# Designing a minibinder against Yersinia Hda

The target is Hda, the DnaA regulatory inactivator from Yersinia pseudotuberculosis serotype O:3. The site combines a beta strand edge, a loop near the N-terminus, and neighboring helices and loops.

Target sequence: MLLNTPAQLSLPLYLPDDETFASFYPGENPSLLAAIQSAVHQPHGSYIYFWSREGGGRSHLLHAACAELSQQGEAVGYVPLDKRAYFIPEVLEGMEQLALVCIDNIECIAGDEQWEMAMFNLYNRIVETGRTRLLITGDRPPRQLNLGLPDLASRLDWGQIYKLQPLSDDEKLQALQLRAKLRGFELPEDVGRFLLKRLDREMRTLFMTLDQLDRASITAQRKLTIPFVKEILSL

Starting minibinder, 65 residues: MRKYINLKLSLPKDPEKRAEYEPKFEKFLEEGPEASIETKREVWKILKQILKDNGVKSLILYFED

Backbone model:
Amino acid sequence: MLLNTPAQLSLPLYLPDDETFASFYPGENPSLLAAIQSAVHQPHGSYIYFWSREGGGRSHLLHAACAELSQQGEAVGYVPLDKRAYFIPEVLEGMEQLALVCIDNIECIAGDEQWEMAMFNLYNRIVETGRTRLLITGDRPPRQLNLGLPDLASRLDWGQIYKLQPLSDDEKLQALQLRAKLRGFELPEDVGRFLLKRLDREMRTLFMTLDQLDRASITAQRKLTIPFVKEILSL
Amino acid sequence: MRKYINLKLSLPKDPEKRAEYEPKFEKFLEEGPEASIETKREVWKILKQILKDNGVKSLILYFED
């Protein structure tokens, strides 16, 4: 008697499907957005470094770039270095053969000799092949990363370097309304401002709240009002 | 509902490879980030081989918290 079911082990290797260029509210970042889109649409390699001291769209832009090239049938790589405890530097081997490599949160490897060397070698392989777009994010400018490997610090500083400007509260409202519109509903201004004042202001969390409100509004066949939102969120 | 761009991997159908790989993946999944460097290297080497054998070139490392 065979009681064994075939084992299927799945690692969840996915990106949010609502993090695209269309859903990114530019705010004060139209130059950075244009630079990333230009790099994605050109057939040759380029290197962009962008940073912000707080959250605010770094990963969104990386995911948007990955989604665009992946939809065109191109091979892409995304490496979140804040999660590097789950993997090893050898995951970077061969990535210079991809159309796009995204390295998120590079400050996380500062002082880690093996990771710094692996990144330095990856950078050099990408420069040598010349066909891979490289997008790197951090929480500070390259000069302030305090990397133990000076050669890596020098390489990171030679790129197009942008500061990702945070959204103001008014701009966060417009970003929420953009996301709601793209999902097919209107977010009233008073509800949006209520959410910004009462909830965590991290944009990813706010977008998850929008999804919850949209589903609840459809199910209950009720308009989004502050009283209804309080009811849904148990406020 | 959240949609993902992901790769779903199946263990090889070969019973000998399945018996070799499955315990290593289970150990890694239980230990997570606290797994030994040797466990991580073994699992990631196997993962890359599975991706290669299935013609998958993209590698998106994304973790839910």

All structures and binding outcomes here are computer predictions, not measurements. Each candidate is built from and compared with the baseline, meaning the best design so far, and replacements are always in the binder.

## The C-terminal loop and its surroundings

The first candidate is Asn6→Phe + Trp44→Val + Tyr62→Leu. Asn6 in helix 1 has no stable partner, while Tyr62 in the C-terminal loop touches Hda's Tyr14, Pro16 and His63. Trp44 in helix 3 hydrogen-bonds to Hda's Tyr86 backbone and lies against Phe87, Ile88 and Val91. The combination appears detrimental to predicted binding. No reliable placement emerges; losing two aromatic anchors is a plausible cause, though no replacement is isolated.

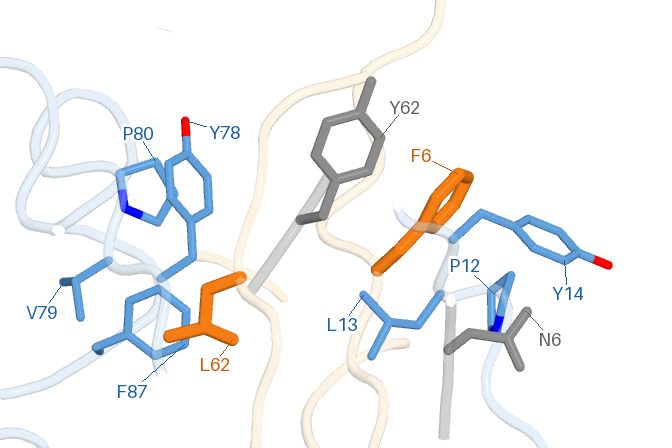
Tyr62→Leu and Asn6→Phe near Hda's Tyr14, Tyr78 and Phe87, with old side chains gray, new ones orange and target residues blue. Throughout, dashed lines are the polar contacts of just the one model drawn; some don't hold up in repeat predictions, and the text doesn't count them.

Val56→Ile enlarges a loop residue with no lasting target contact. Following this replacement, modelled binding is essentially unaltered. Isoleucine finds no partner either, so its extra carbon probably has little to do.

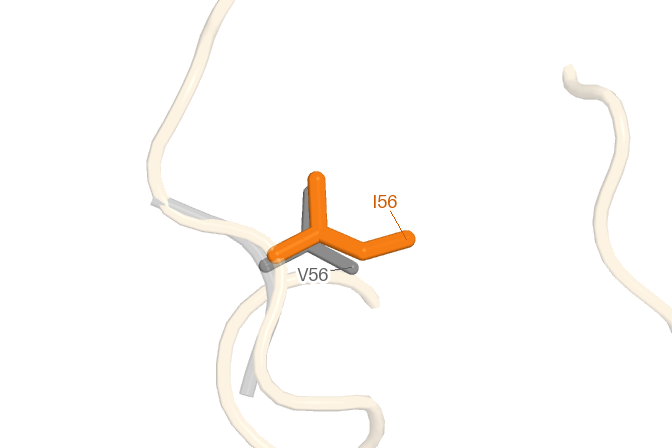
Val56→Ile, with no Hda residue close enough to draw.

Ile60→Phe changes a loop residue resting on Hda's Leu15, Val76 and Tyr78. Here, predicted binding gets better, and this becomes the baseline. The binder shifts, and the ring keeps Leu15 and Tyr78 while trading Val76 for Hda's His63 and Cys66. It may fill this largely nonpolar patch more fully, although some helix contacts are lost.

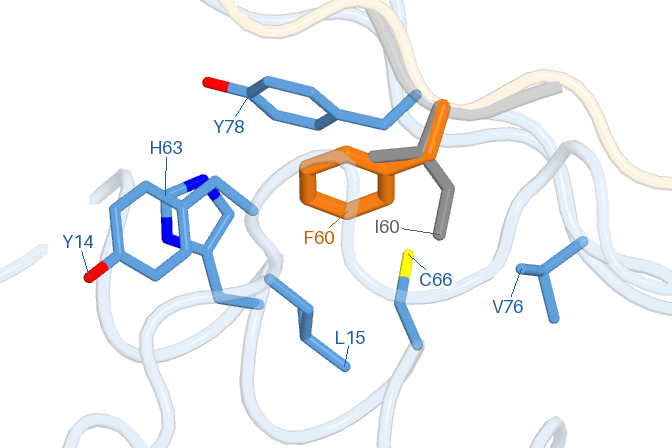
Ile60→Phe among Hda's Leu15, His63, Cys66 and Tyr78.

Phe60→Asn replaces that ring, which touches Hda's Leu15, His63, Cys66 and Tyr78, with a small amide. The prediction is strongly unfavorable, so Phe60 stays. The binder has no dependable pose, probably because asparagine covers less surface and is costly to bury without hydrogen-bond partners.

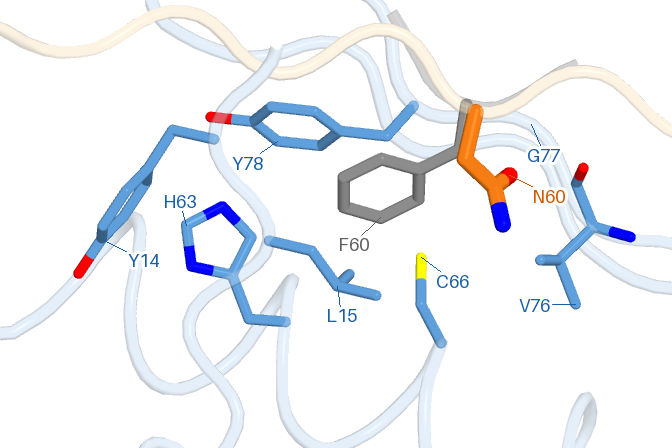
Phe60→Asn beside Hda's Leu15, His63, Cys66 and Tyr78.

## Around Hda's N-terminal loop

Leu7→Asn puts a polar group in helix 1 where leucine touches Hda's Leu9. Incorporating it is expected to boost affinity, and it is carried forward. Asn7 only grazes Hda's Leu13, but the binder moves, bringing its Asn6 onto Hda's Tyr14 and its Ile37 onto Hda's Ile88. The benefit may come from that repositioning.

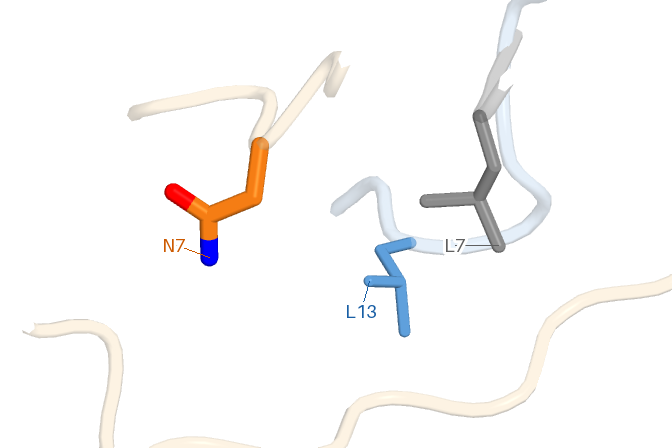
Leu7→Asn near Hda's Leu13, with the old binder overlaid on the new pose.

Val56→Ile returns on this baseline, where valine still lacks a steady partner. It would seem to leave predicted affinity about where it was, and valine stays. Isoleucine now reaches Hda's Pro12 in a shifted pose, but gains and losses across the interface may cancel.

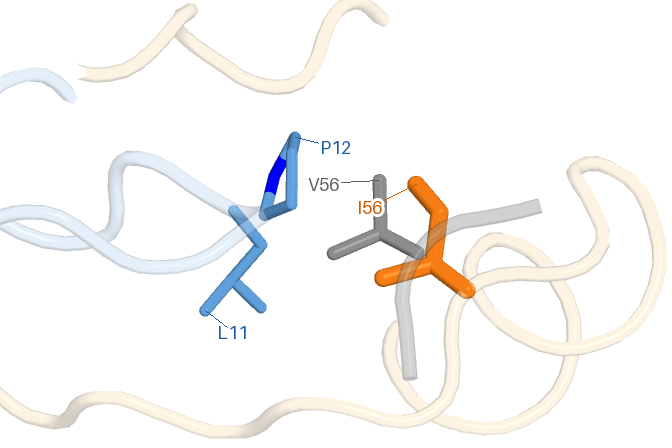
Val56→Ile beside Hda's Leu11 and Pro12.

Leu51→Phe alters a helix 3 residue that leans on Hda's Leu13. It appears detrimental to computed binding and is dropped. The ring holds no steady contact, and the binder's Trp44 loses its hydrogen bond, suggesting that the rigid aromatic fits less well than leucine.

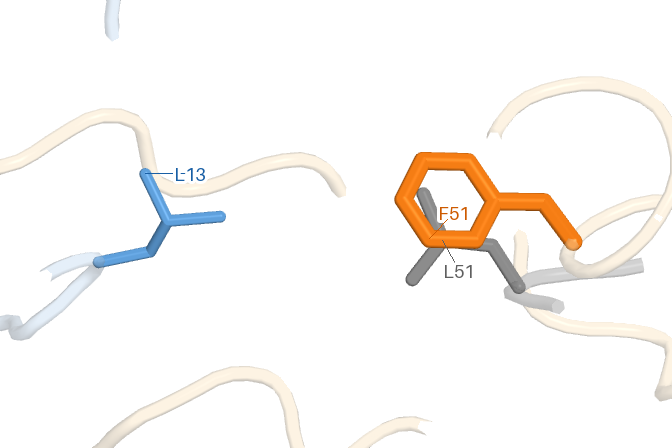
Leu51→Phe near Hda's Leu13.

Lys8→Met removes a charge from helix 1, where lysine just brushes Hda's Ser10. Following the replacement, predicted binding is enhanced, and Met8 joins the baseline. It lightly touches Hda's Pro12, while a pose shift brings the binder's Met1 against Hda's Tyr86. A neutral side chain may suit this nonpolar stretch, but the sparse contacts explain little.

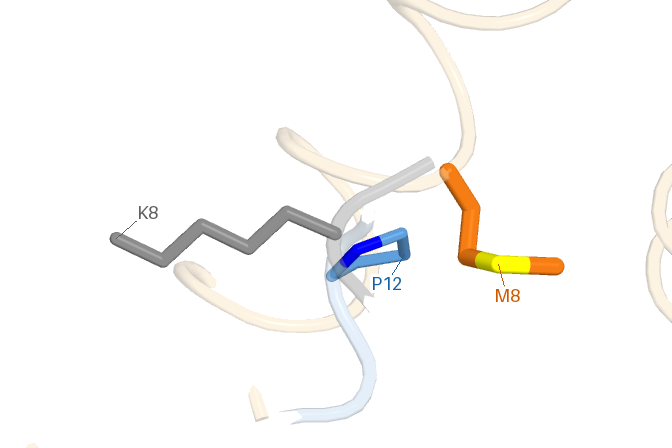
Lys8→Met near Hda's Pro12, with the old binder overlaid on the new pose.

## Helix 3 and the strand edge

Arg41→Val changes a helix 3 residue that contacts Hda's Ile88 and forms a salt bridge with Glu90. Modelled binding stays about where it was, so arginine remains. Valine keeps the Ile88 contact without the bridge, which suggests that the charge pair contributes little or is offset by new contacts elsewhere.

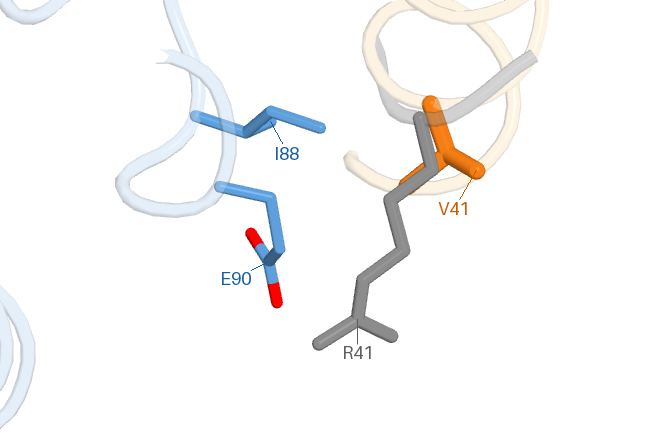
Arg41→Val beside Hda's Ile88 and Glu90.

Next door, Lys40→Tyr replaces a residue that hydrogen-bonds to Hda's Ala85 backbone and touches Ile88. The computed effect is unfavorable, and lysine is retained. Tyrosine keeps both interactions and adds Hda's Tyr86 and Phe87, but the binder's Phe28 and Pro33 lose their hold on Tyr86. The ring may gain its contacts by displacing its neighbors.

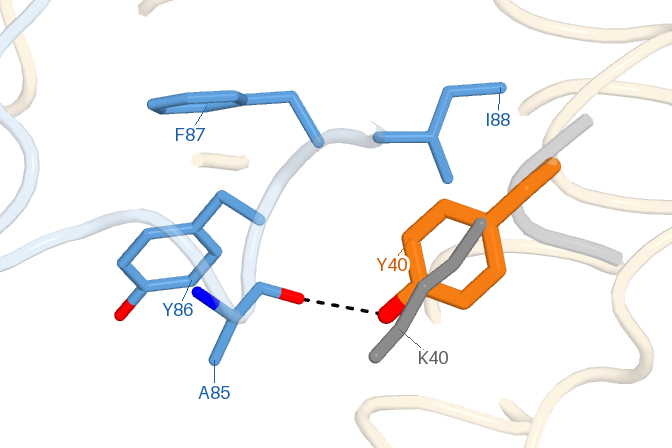
Lys40→Tyr against Hda's Ala85, Tyr86, Phe87 and Ile88.

Lys48→Arg + Leu59→Trp + Phe60→Ile spans helix 3 and the following loop. Lys48 hydrogen-bonds to Hda's backbone at Glu90, Val91 and Glu93. Leu59 pairs its backbone with Hda's Val76 and Tyr78 and touches Met95, while Phe60 meets Hda's Leu15, Pro16, His63, Cys66 and Tyr78. Incorporating all three is predicted to boost affinity, making this the baseline.

Arg48 keeps only the Glu93 bond, and Ile60 settles against Hda's Leu13, Leu15, Val76 and Tyr78. Trp59 preserves the strand pairing, covers Val91 and Met95, and hydrogen-bonds to the Val91 backbone. An indole offers both a broad nonpolar face and a hydrogen-bond donor, which could help, but the gain belongs to the set.

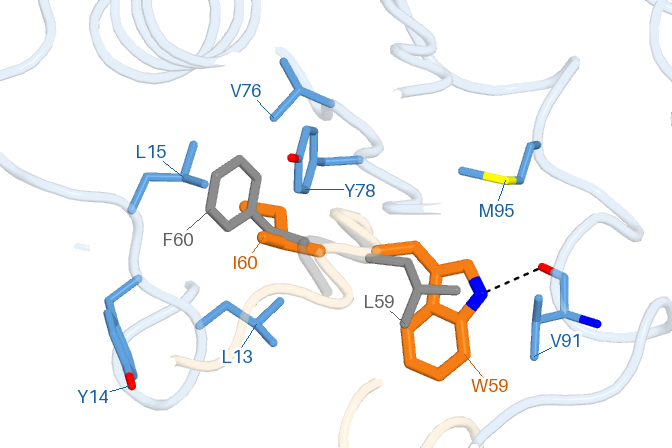
Phe60→Ile and Leu59→Trp among Hda's Leu15, Val76, Tyr78, Val91 and Met95.

In Phe28→Ile + Gly32→Tyr + Arg41→Tyr, the old Phe28 of helix 2 rests on Hda's Tyr86, which loop residue Gly32 skims, and Arg41 engages Hda's Ile88 and Glu90. The trio would seem to leave predicted affinity lower and is set aside. Tyr32 and Tyr41 hydrogen-bond to the Tyr86 backbone and Glu90 respectively, but Ile28 loses contact and the binder's Arg48 loses its bond. Those losses may outweigh the additions.

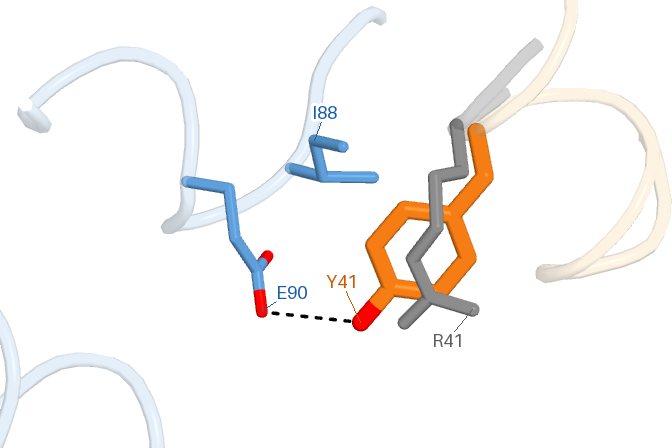
Arg41→Tyr beside Hda's Ile88 and Glu90.

Ser10→Ala removes a hydroxyl from a helix 1 position with no regular target partner. It appears inconsequential for modelled binding and is not kept. Alanine makes no steady contact either, consistent with a position outside the interface.

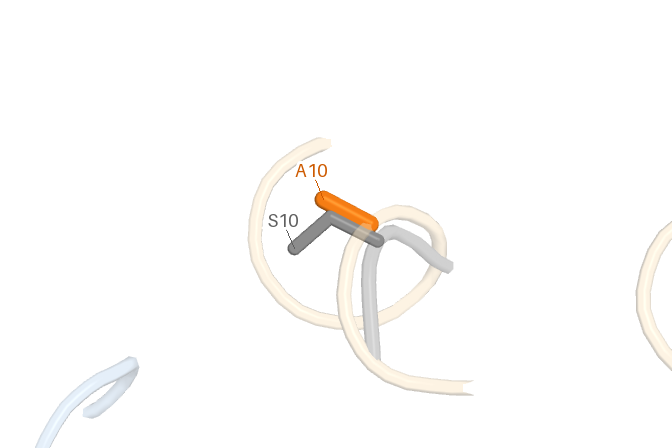
Ser10→Ala, with no Hda residue within drawing distance.

Pro33→Leu + Trp44→Val + Arg48→Asn alters a loop proline lying on Hda's Ala85 and Tyr86, the tryptophan engaging Tyr86, Phe87 and Val91, and the arginine bonded to Glu93. Following these replacements, predicted binding is greatly reduced, and the baseline stands. There is no trustworthy pose to inspect. Both candidates containing Val44 fare poorly, which points toward Trp44 without isolating it.

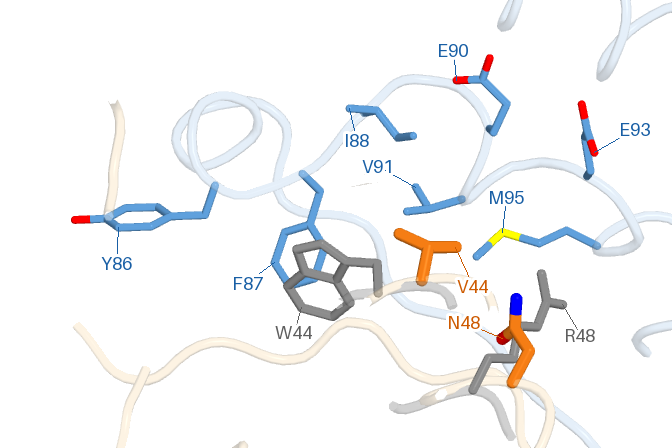
Trp44→Val and Arg48→Asn near Hda's Tyr86, Phe87, Val91 and Glu93.

Ile37→Thr makes a helix 3 residue more polar where it only grazes Hda's Ile88. Computed binding stays about the same, and isoleucine remains. Threonine touches Ile88 just as lightly, so little probably depends on this contact.

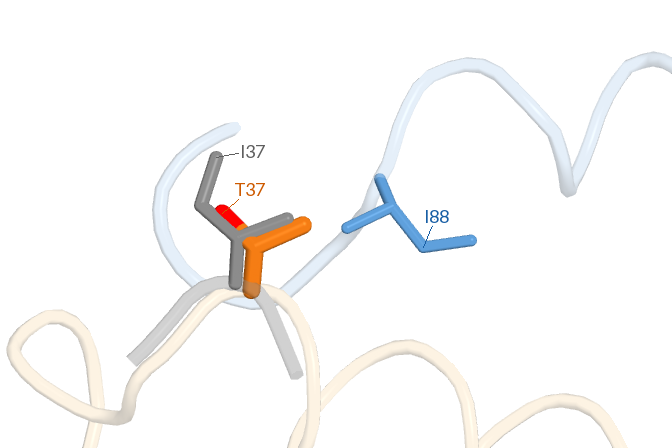
Ile37→Thr near Hda's Ile88.

## Either side of the paired strand

Tyr62→Trp enlarges a loop aromatic nestled among Hda's Tyr14, Leu15, Pro16, His63 and Tyr78. The prediction is slightly unfavorable, so tyrosine stays. Tryptophan retains Pro16, His63 and Tyr78 but gives up Tyr14 and Leu15, suggesting a somewhat poorer match in shape.

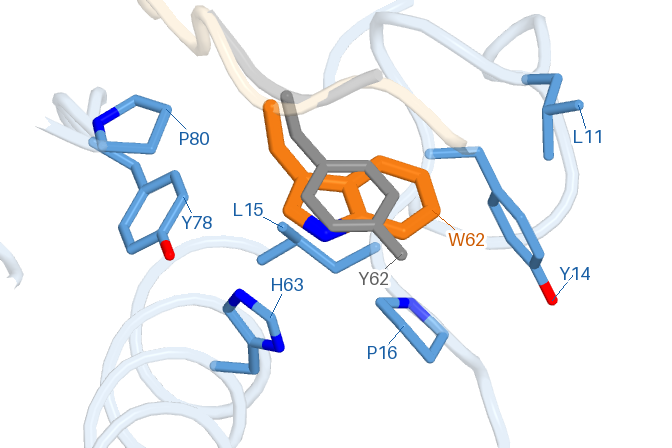
Tyr62→Trp among Hda's Tyr14, Leu15, Pro16, His63 and Tyr78.

Lys57→Leu removes a loop charge in faint contact with Hda's Ala75 and Leu98. Incorporating it is not expected to alter affinity appreciably, and it is not adopted. Leucine skims the same residues, probably burying too little surface to matter.

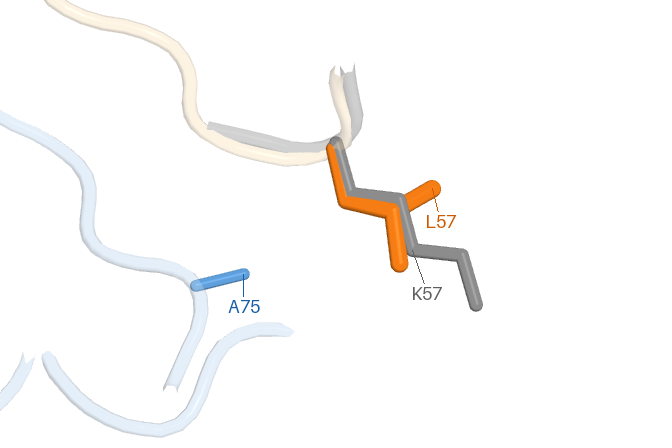
Lys57→Leu beside Hda's Ala75.

## The interface as a whole

The best design carries Leu7→Asn + Lys8→Met + Lys48→Arg + Leu59→Trp, with position 60 back at isoleucine. Its predicted binding is far better than the starting design's, and its interface is modelled with confidence.

Its sequence: MRKYINNMLSLPKDPEKRAEYEPKFEKFLEEGPEASIETKREVWKILRQILKDNGVKSWILYFED

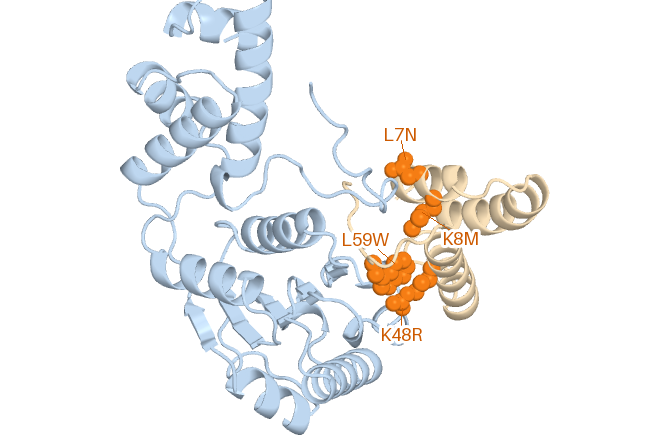
The final complex, with Hda pale blue, the binder pale orange and side chains that differ from the start as orange spheres.

The predictions favor a binder whose residues 59 and 61 pair their backbones with Hda's strand at Val76 and Tyr78, surrounded by nonpolar side chains. Position 60 suits isoleucine or phenylalanine, and position 62 slightly prefers tyrosine to tryptophan. Trp59 is favored together with Arg48 and Ile60.

Along Hda's Ala85 to Glu93, the favored arrangement has the binder's Lys40, Trp44 and Arg48 hydrogen-bonding to the target backbone, while its Phe28 and Pro33 cover Hda's Tyr86. Near Hda's N-terminal loop, the predictions prefer Asn7, Met8 and Leu51 in the binder. Binder positions 10, 37, 41, 56 and 57 tolerate the single replacements tried.

The predictions argue against a small polar residue at 60, aromatic bulk at 40 or 51, and combinations that shrink Trp44. Extra local contacts seem to help little when neighboring residues lose theirs.